Mutational analysis of a nanobody designed against a bacterial plasmid stabilization protein

The target was a bacterial plasmid stabilization protein: MEIFQTADFTKQLRKFPKDSLRLYMVQEKRFRENLRDPRLHMKKLQGLDGVYSFRVTRLYRVLFYFQSSDAVVFFAIGHRKDVYR

The starting binder was a nanobody, numbered sequentially along its chain: EVQLLESGGGEVQPGGSLRLSCAASGFTLSRYILSWYRQAPGKQREWVSVIFINGRTYYAESVKGRFTISRDNAKNTLYLQMSSLRAEDTAVYYCTSNREYDLGTGRPEEYWGQGTLVTVKP

The predicted pose of the binder on its target:
Amino acid sequence: MEIFQTADFTKQLRKFPKDSLRLYMVQEKRFRENLRDPRLHMKKLQGLDGVYSFRVTRLYRVLFYFQSSDAVVFFAIGHRKDVYR
Amino acid sequence: EVQLLESGGGEVQPGGSLRLSCAASGFTLSRYILSWYRQAPGKQREWVSVIFINGRTYYAESVKGRFTISRDNAKNTLYLQMSSLRAEDTAVYYCTSNREYDLGTGRPEEYWGQGTLVTVKP
């Protein structure tokens, strides 16, 4: 699985506290190995066709879409209350 | 019967501008997530930009601030306005569309154009 990152995503990730960044790296590895890993808590976003999320912490999510069958684009990361609106 | 056709590529000097077009036939663009990809000789394809069904846009770091993705639903056409072009922007540019990924089946509905060449000369 090839992962592309938007400019906004990279900027948001660089602002993460060290502990949250470490959890992101664990979740990114799980995603690369098996995107159906239940520890990702993957969801399809309601009302946004083709947009999915996975959990980093209880409060933070990564938003992404599938570019192709083997490539994804991570375009946002943020607090769960903000990413689902 | 679904077709995407890129046009508008060509040679340009550094700092110049081009607008790429991607005309769709056989489907309605406004129902799809639309993206631009590019591939330079000898390199893997790069993702460039996306416009979502709701109109939100995102860009790769290398093009943000210089490229603008847009669509015209009445003309069923996707655009990429490129400005401040650099030698590293030289590539074949592809438009793509996809609507939905069914996680249970693992198969996205995606379509690709044939590509249009952009060459930025020194």

All structures and effects on binding were computed predictions, and none was measured.

1. Mutating binder Ile33 to Leu and Tyr59 to Asn was predicted to make binding worse. In CDR1, Ile33 had rested against target Gly50 and Tyr65, whereas leucine reached only Tyr65. In CDR2, position 59 kept its hydrogen bond to target Ala7, which involved only backbone atoms. The lost Gly50 contact was a plausible cause, although the mutations were not separated. The starting design remained the parent, the best design so far and the basis for the next round.

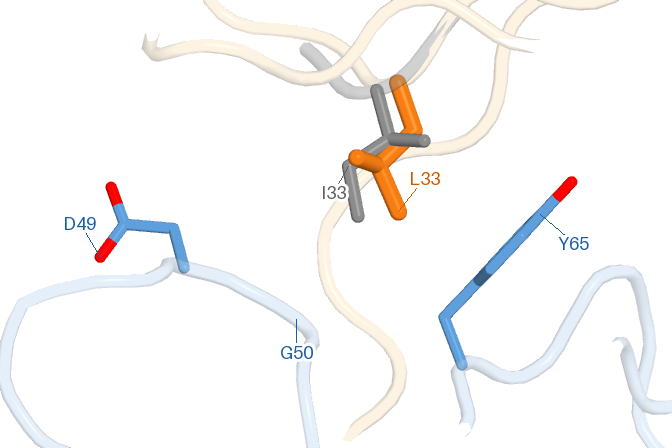
Binder Ile33 to Leu beside target Asp49, Gly50 and Tyr65, with the old side chain gray, the new one orange and target residues blue. Each close-up shows one of several predicted models, with close polar atoms joined by dashes; some don't hold up in repeat predictions, and the text doesn't count them.

2. After mutation of Tyr101 to Asp, the binder was predicted to hold the target far more loosely than the parent did. This CDR3 tyrosine had packed against target Tyr52 and Phe66, with its backbone hydrogen-bonded to Tyr52. The variant could not be placed reliably and was dropped. A short, charged side chain was presumably a poor substitute for a ring among aromatic neighbours.

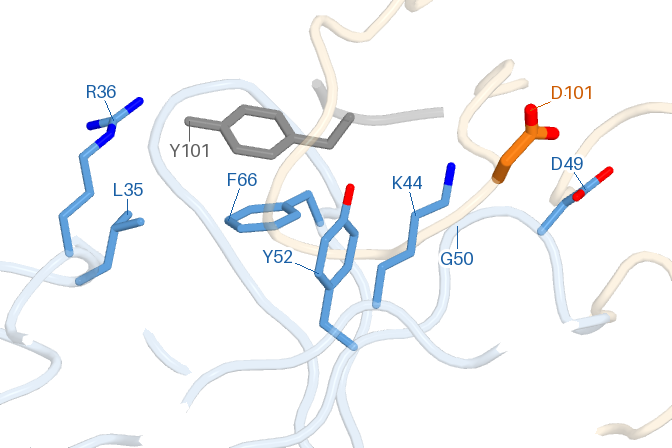
Binder Tyr101 to Asp, overlaid on the parent's pose, with target residues including Tyr52 and Phe66.

3. Carrying Asn98 to Ile and Glu110 to Arg, both in CDR3, the binder was expected to attach far less firmly. Asn98 had only grazed target Tyr65, Phe66 and Gln67, while Glu110 had lain against target Ser68 and hydrogen-bonded to the backbone of Ser69. Position 110 thus had more to lose, but without a dependable model of the variant the cause was uncertain. The parent was kept.

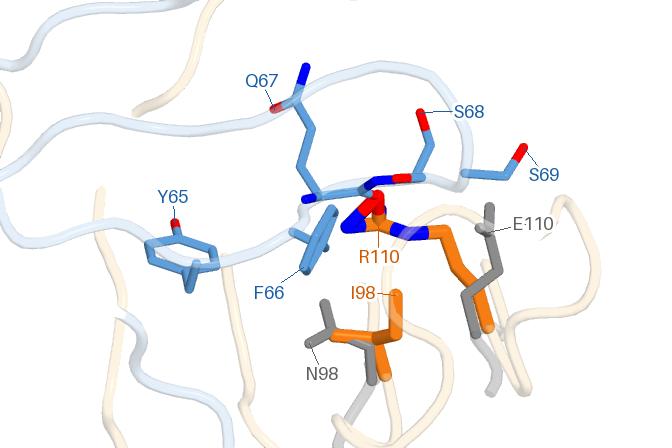
Binder Asn98 to Ile and Glu110 to Arg beside target Tyr65 through Ser69.

4. Val50 to Leu rendered the binder less potent in predicted binding. Val50, in CDR2, had touched target Tyr65, a ring also engaged by binder Ile33, Ser35, Trp47 and Phe52. Such a crowded site may have left no room for a longer side chain, although the variant's structure was too uncertain to show this. Valine was retained.

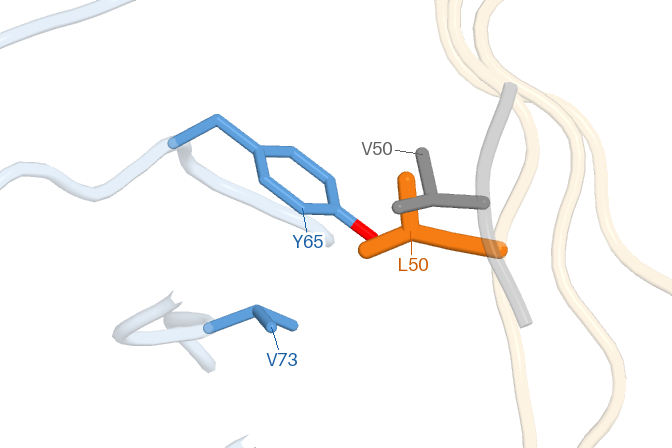
Binder Val50 to Leu beside target Tyr65 and Val73.

5. Together, Ile53 to Lys, Asn98 to Ile and Asp102 to Ser were predicted to make binding better. In CDR2, Lys53 preserved the packing against target Asp49 and added a salt bridge to it. Ile98 settled against target Gln67, which asparagine had only brushed, and binder Trp47 also gained contact with Gln67. Position 102, in CDR3, stayed at the fringe of target Tyr52. No mutation could be credited alone, but the tolerance of Ile98 here pointed to Arg110 as the liability in round 3. This variant became the parent.

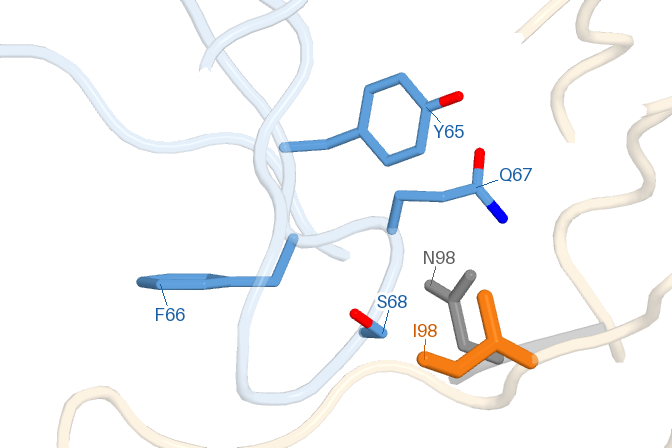
Binder Asn98 to Ile beside target Tyr65, Phe66, Gln67 and Ser68.

6. After Phe52 to Val and Glu100 to Arg, the binder's computed hold on the target was far looser than the parent's. Phe52, in CDR2, had covered target Val51, Tyr65 and Phe75, and Glu100, in CDR3, had formed a salt bridge with target Lys44 and touched Gly50. No reliable complex emerged, and the pair was discarded. Valine probably covered less of the hydrophobic patch, while arginine would have brought a positive charge towards the lysine.

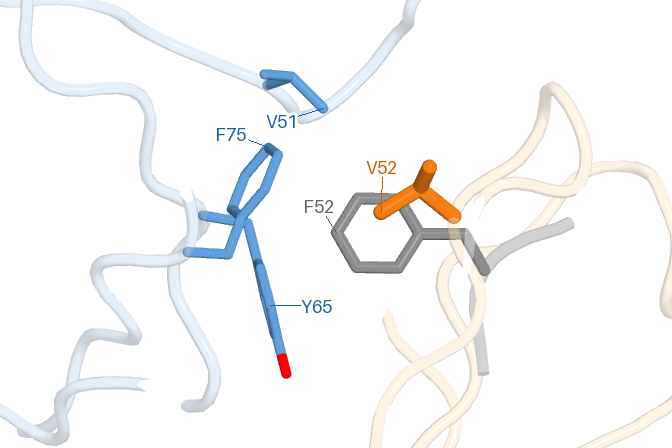
Binder Phe52 to Val beside target Val51, Tyr65 and Phe75.

7. With Lys53 to Thr, Tyr58 to Asn and Gly104 to Tyr, the binder was predicted to attach far less firmly. Thr53 gave up the salt bridge and scarcely reached target Asp49. In CDR2, Tyr58 had spanned target Thr6 and Phe75; asparagine touched and hydrogen-bonded to Thr6 but lost Phe75. In CDR3, position 104 hardly met target Arg36 with either residue. New contacts elsewhere, including a hydrogen bond from binder Tyr37 to target Gln67, apparently did not offset the losses, and the parent stood.

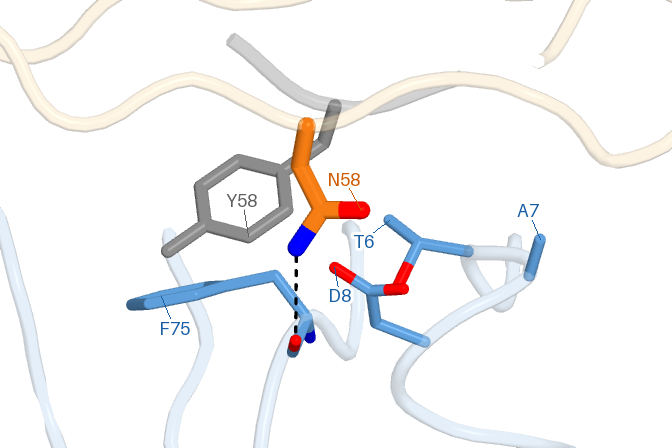
Binder Tyr58 to Asn beside target Thr6, Ala7, Asp8 and Phe75.

8. Ile98 to Gln rendered the binder far less potent in modelled binding. Glutamine exchanged the packing against target Gln67 for a hydrogen bond to the backbone of target Phe66, and binder Trp47 also ceased to pack against Gln67. This single mutation suggested that nonpolar packing was worth more here than a hydrogen bond, perhaps because an amide must shed water to enter the interface. Isoleucine was kept.

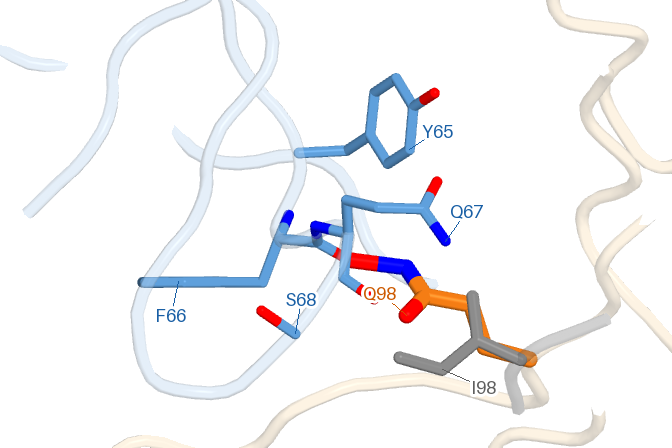
Binder Ile98 to Gln beside target Tyr65, Phe66, Gln67 and Ser68.

9. Ser102 to Asn was predicted to make the binder bind better. Both residues made only glancing contact with target Tyr52, and binder Leu103 lost its packing against target Met42, so the contacts did not explain the gain. Asn102 was carried forward with Lys53 and Ile98 in the new parent.

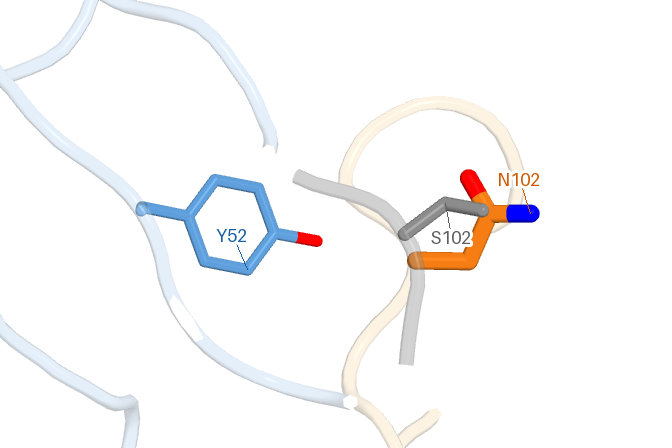
Binder Ser102 to Asn beside target Tyr52.

10. After Ser35 to Thr, Tyr58 to Leu and Glu100 to Ser, the binder was expected to hold on far more loosely than the parent. Ser35, in CDR1, had hydrogen-bonded to target Tyr65 and Gln67, and Tyr58 had lain across target Thr6, Asp8 and Phe75. Glu100 had paired with target Lys44, though close to the like charge of Asp49. The variant's placement was uncertain, so crowding at 35, loss of the ring at 58 and loss of the salt bridge all remained possible causes. None of the mutations was kept.

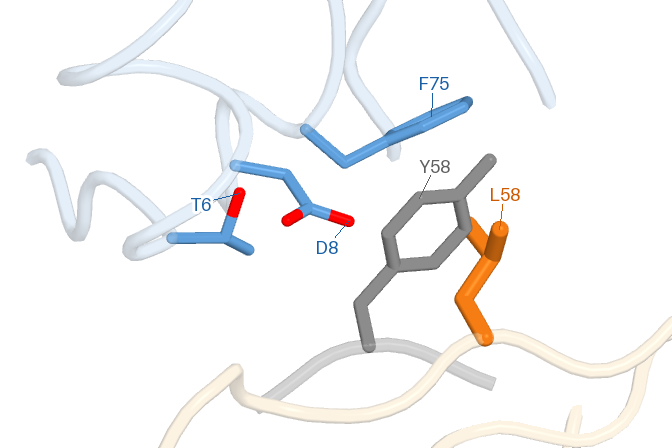
Binder Tyr58 to Leu beside target Thr6, Asp8 and Phe75.

11. Carrying Ile98 to Leu and Glu110 to Tyr, the binder was predicted to attach about as firmly as the parent. Leu98 packed against target Phe66, which Ile98 had only skimmed in this parent, and Tyr110 maintained the contact with target Ser68. Binder Arg45 gained salt bridges to target Glu2 and Asp70, while binder Ser35 lost its hydrogen bond to target Tyr65. Either both mutations were tolerated or their effects cancelled. The parent was unchanged.

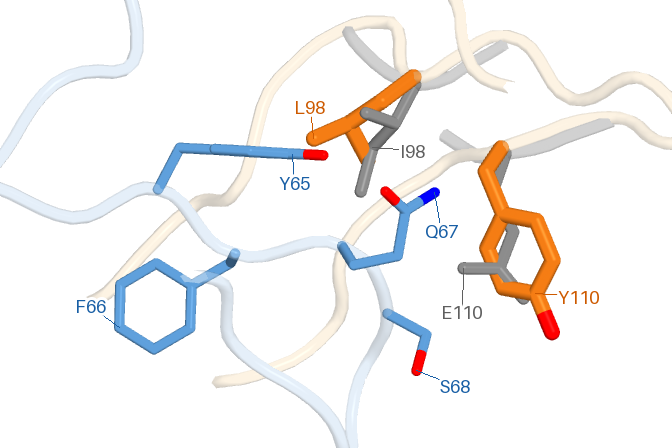
Binder Ile98 to Leu and Glu110 to Tyr beside target Tyr65 through Ser68.

12. Val50 to Trp with Tyr101 to Phe left the binder far less potent in predicted binding. Val50 had abutted target Tyr65, while Tyr101 had contacted target Phe66 and Ser69 and bonded through its backbone to Tyr52. The variant gave no trustworthy structure and was set aside. Since phenylalanine preserved the ring and even leucine had been unfavourable at 50, the bulk of tryptophan was the likelier cause, although the missing hydroxyl at 101 may have contributed.

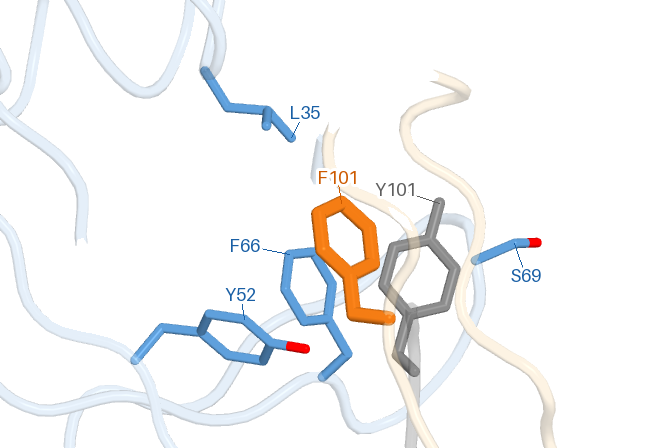
Binder Tyr101 to Phe beside target Leu35, Tyr52, Phe66 and Ser69.

13. Ile33 to Ser made computed binding worse. Serine lost the packing against target Tyr65 and only brushed Asp49, and binder Ser35 lost its hydrogen bond to Tyr65. Binder Ile98 gained contact with that tyrosine, and binder Arg45 with target Ser68 and Asp70, apparently without compensating. As in round 1, the size and shape of isoleucine seemed to suit this site, and it was retained.

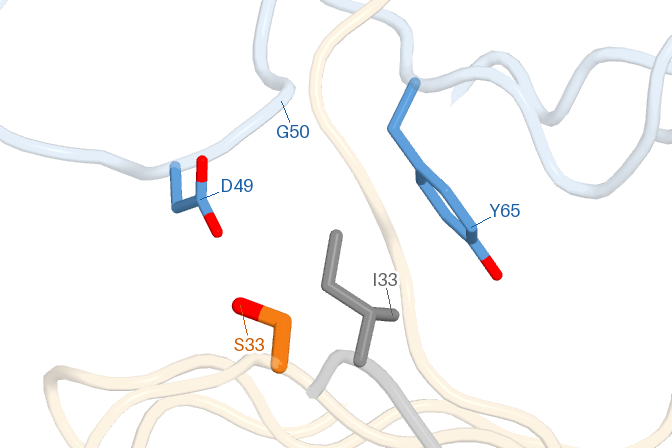
Binder Ile33 to Ser beside target Asp49, Gly50 and Tyr65.

14. After Lys53 to Ile and Ile98 to Gln, the binder was predicted to hold the target more loosely than the parent did. Ile53 still touched target Asp49 but could not form the salt bridge. Gln98 packed against target Gln67 and hydrogen-bonded to its backbone, where isoleucine had made only light contact. Elsewhere, binder Arg56, Glu61 and Leu103 lost contacts with target Arg85, Arg14 and Phe66, respectively. Round 8 made glutamine the more likely liability, and the variant was not pursued.

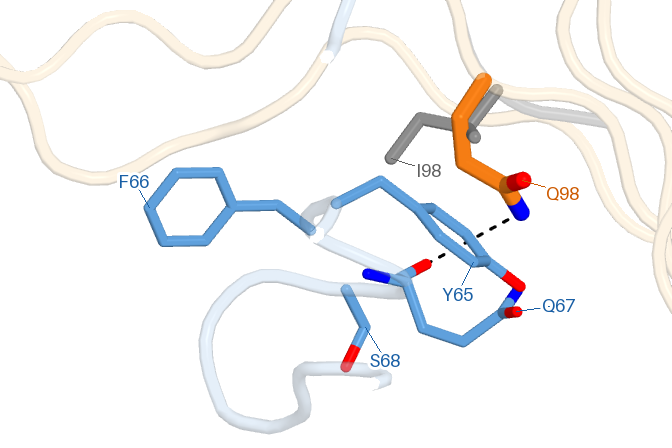
Binder Ile98 to Gln with target Tyr65 through Ser68.

15. Bearing Ser35 to Arg, Glu100 to Asp and Pro108 to Ile, the binder was expected to attach far less firmly. Arginine may not have fitted where the small Ser35 had bonded to target Tyr65 and Gln67, and aspartate may have been too short to reach target Lys44. Pro108, in CDR3, had rested on target Ser69. With no reliable structure and three simultaneous changes, the loss could not be apportioned. The parent was kept.

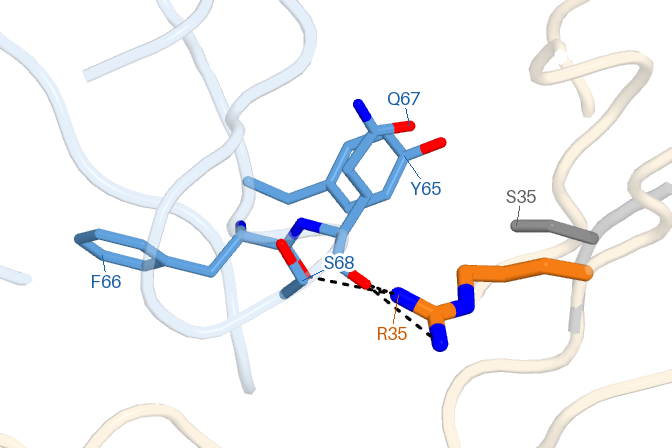
Binder Ser35 to Arg beside target Tyr65, Phe66, Gln67 and Ser68.

16. Phe52 to Asn with Glu100 to Arg rendered the binder far less potent in computed binding. As in round 6, the mutations removed both the ring covering target Val51, Tyr65 and Phe75 and the acidic partner of target Lys44. Arginine might have complemented nearby target Asp49, but no such benefit was evident. The complex could not be modelled with confidence, and neither mutation was adopted.

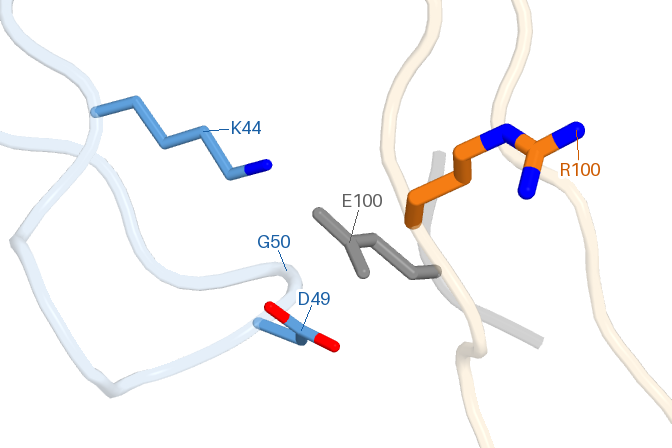
Binder Glu100 to Arg beside target Lys44, Asp49 and Gly50.

17. Lys53 to Ile with Pro108 to Ile was predicted to make binding better. Whereas proline had packed only against target Ser69, Ile108 extended across Phe66, Ser68 and Ser69. Ile53 kept its contact with target Asp49 without the salt bridge. Binder Ile33 and Tyr101 regained packing against target Gly50 and Tyr52, respectively, while binder Leu103 left target Phe66. The broader contact at 108 was a plausible, though not isolated, source of the gain, and suggested that the other mutations had caused the loss in round 15. Both changes were kept.

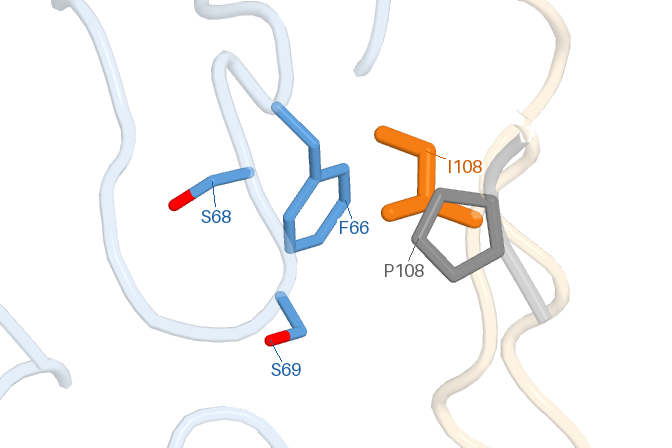
Binder Pro108 to Ile beside target Phe66, Ser68 and Ser69.

The round 17 variant was the best overall, with a confidently modelled interface and far better predicted binding than the starting design. Position 53 had returned to isoleucine, leaving Asn98 to Ile, Asp102 to Asn and Pro108 to Ile as the net mutations, all in CDR3.

Its sequence was: EVQLLESGGGEVQPGGSLRLSCAASGFTLSRYILSWYRQAPGKQREWVSVIFINGRTYYAESVKGRFTISRDNAKNTLYLQMSSLRAEDTAVYYCTSIREYNLGTGRIEEYWGQGTLVTVKP

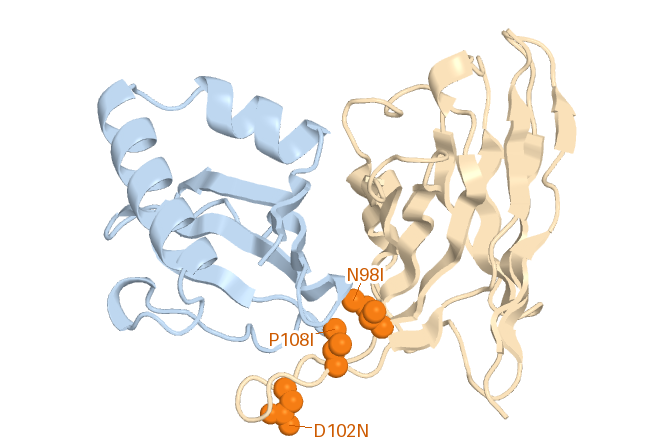
The final complex, with the target pale blue, the binder pale orange and side chains that differ from the start as orange spheres.

Overall, the predictions favoured a binder that fitted closely around target Tyr65, Phe66 and Gln67. Binder Ile33, Ser35 and Val50 surrounded Tyr65, supported by framework Trp47, while binder Tyr37 and Thr96 engaged Gln67. Aromatic rings appeared to suit binder positions 52 and 58, over target Phe75, and position 101, against target Tyr52 and Phe66. Aliphatic side chains were favoured at binder positions 98 and 108, and asparagine over serine at 102 for no evident structural reason. Binder Glu100, Glu61 and Lys64 paired with target Lys44, Arg14 and Asp8, respectively, whereas a salt bridge from position 53 was dispensable.

In the binder, single mutations argued against serine at 33, a larger residue at 50, glutamine at 98 and aspartate at 101. Combined mutations argued, less directly, against enlarging Ser35, removing the rings at 52 or 58, replacing Glu100 and placing arginine at 110. Where nonpolar packing was traded for a new hydrogen bond, the predictions favoured keeping the packing.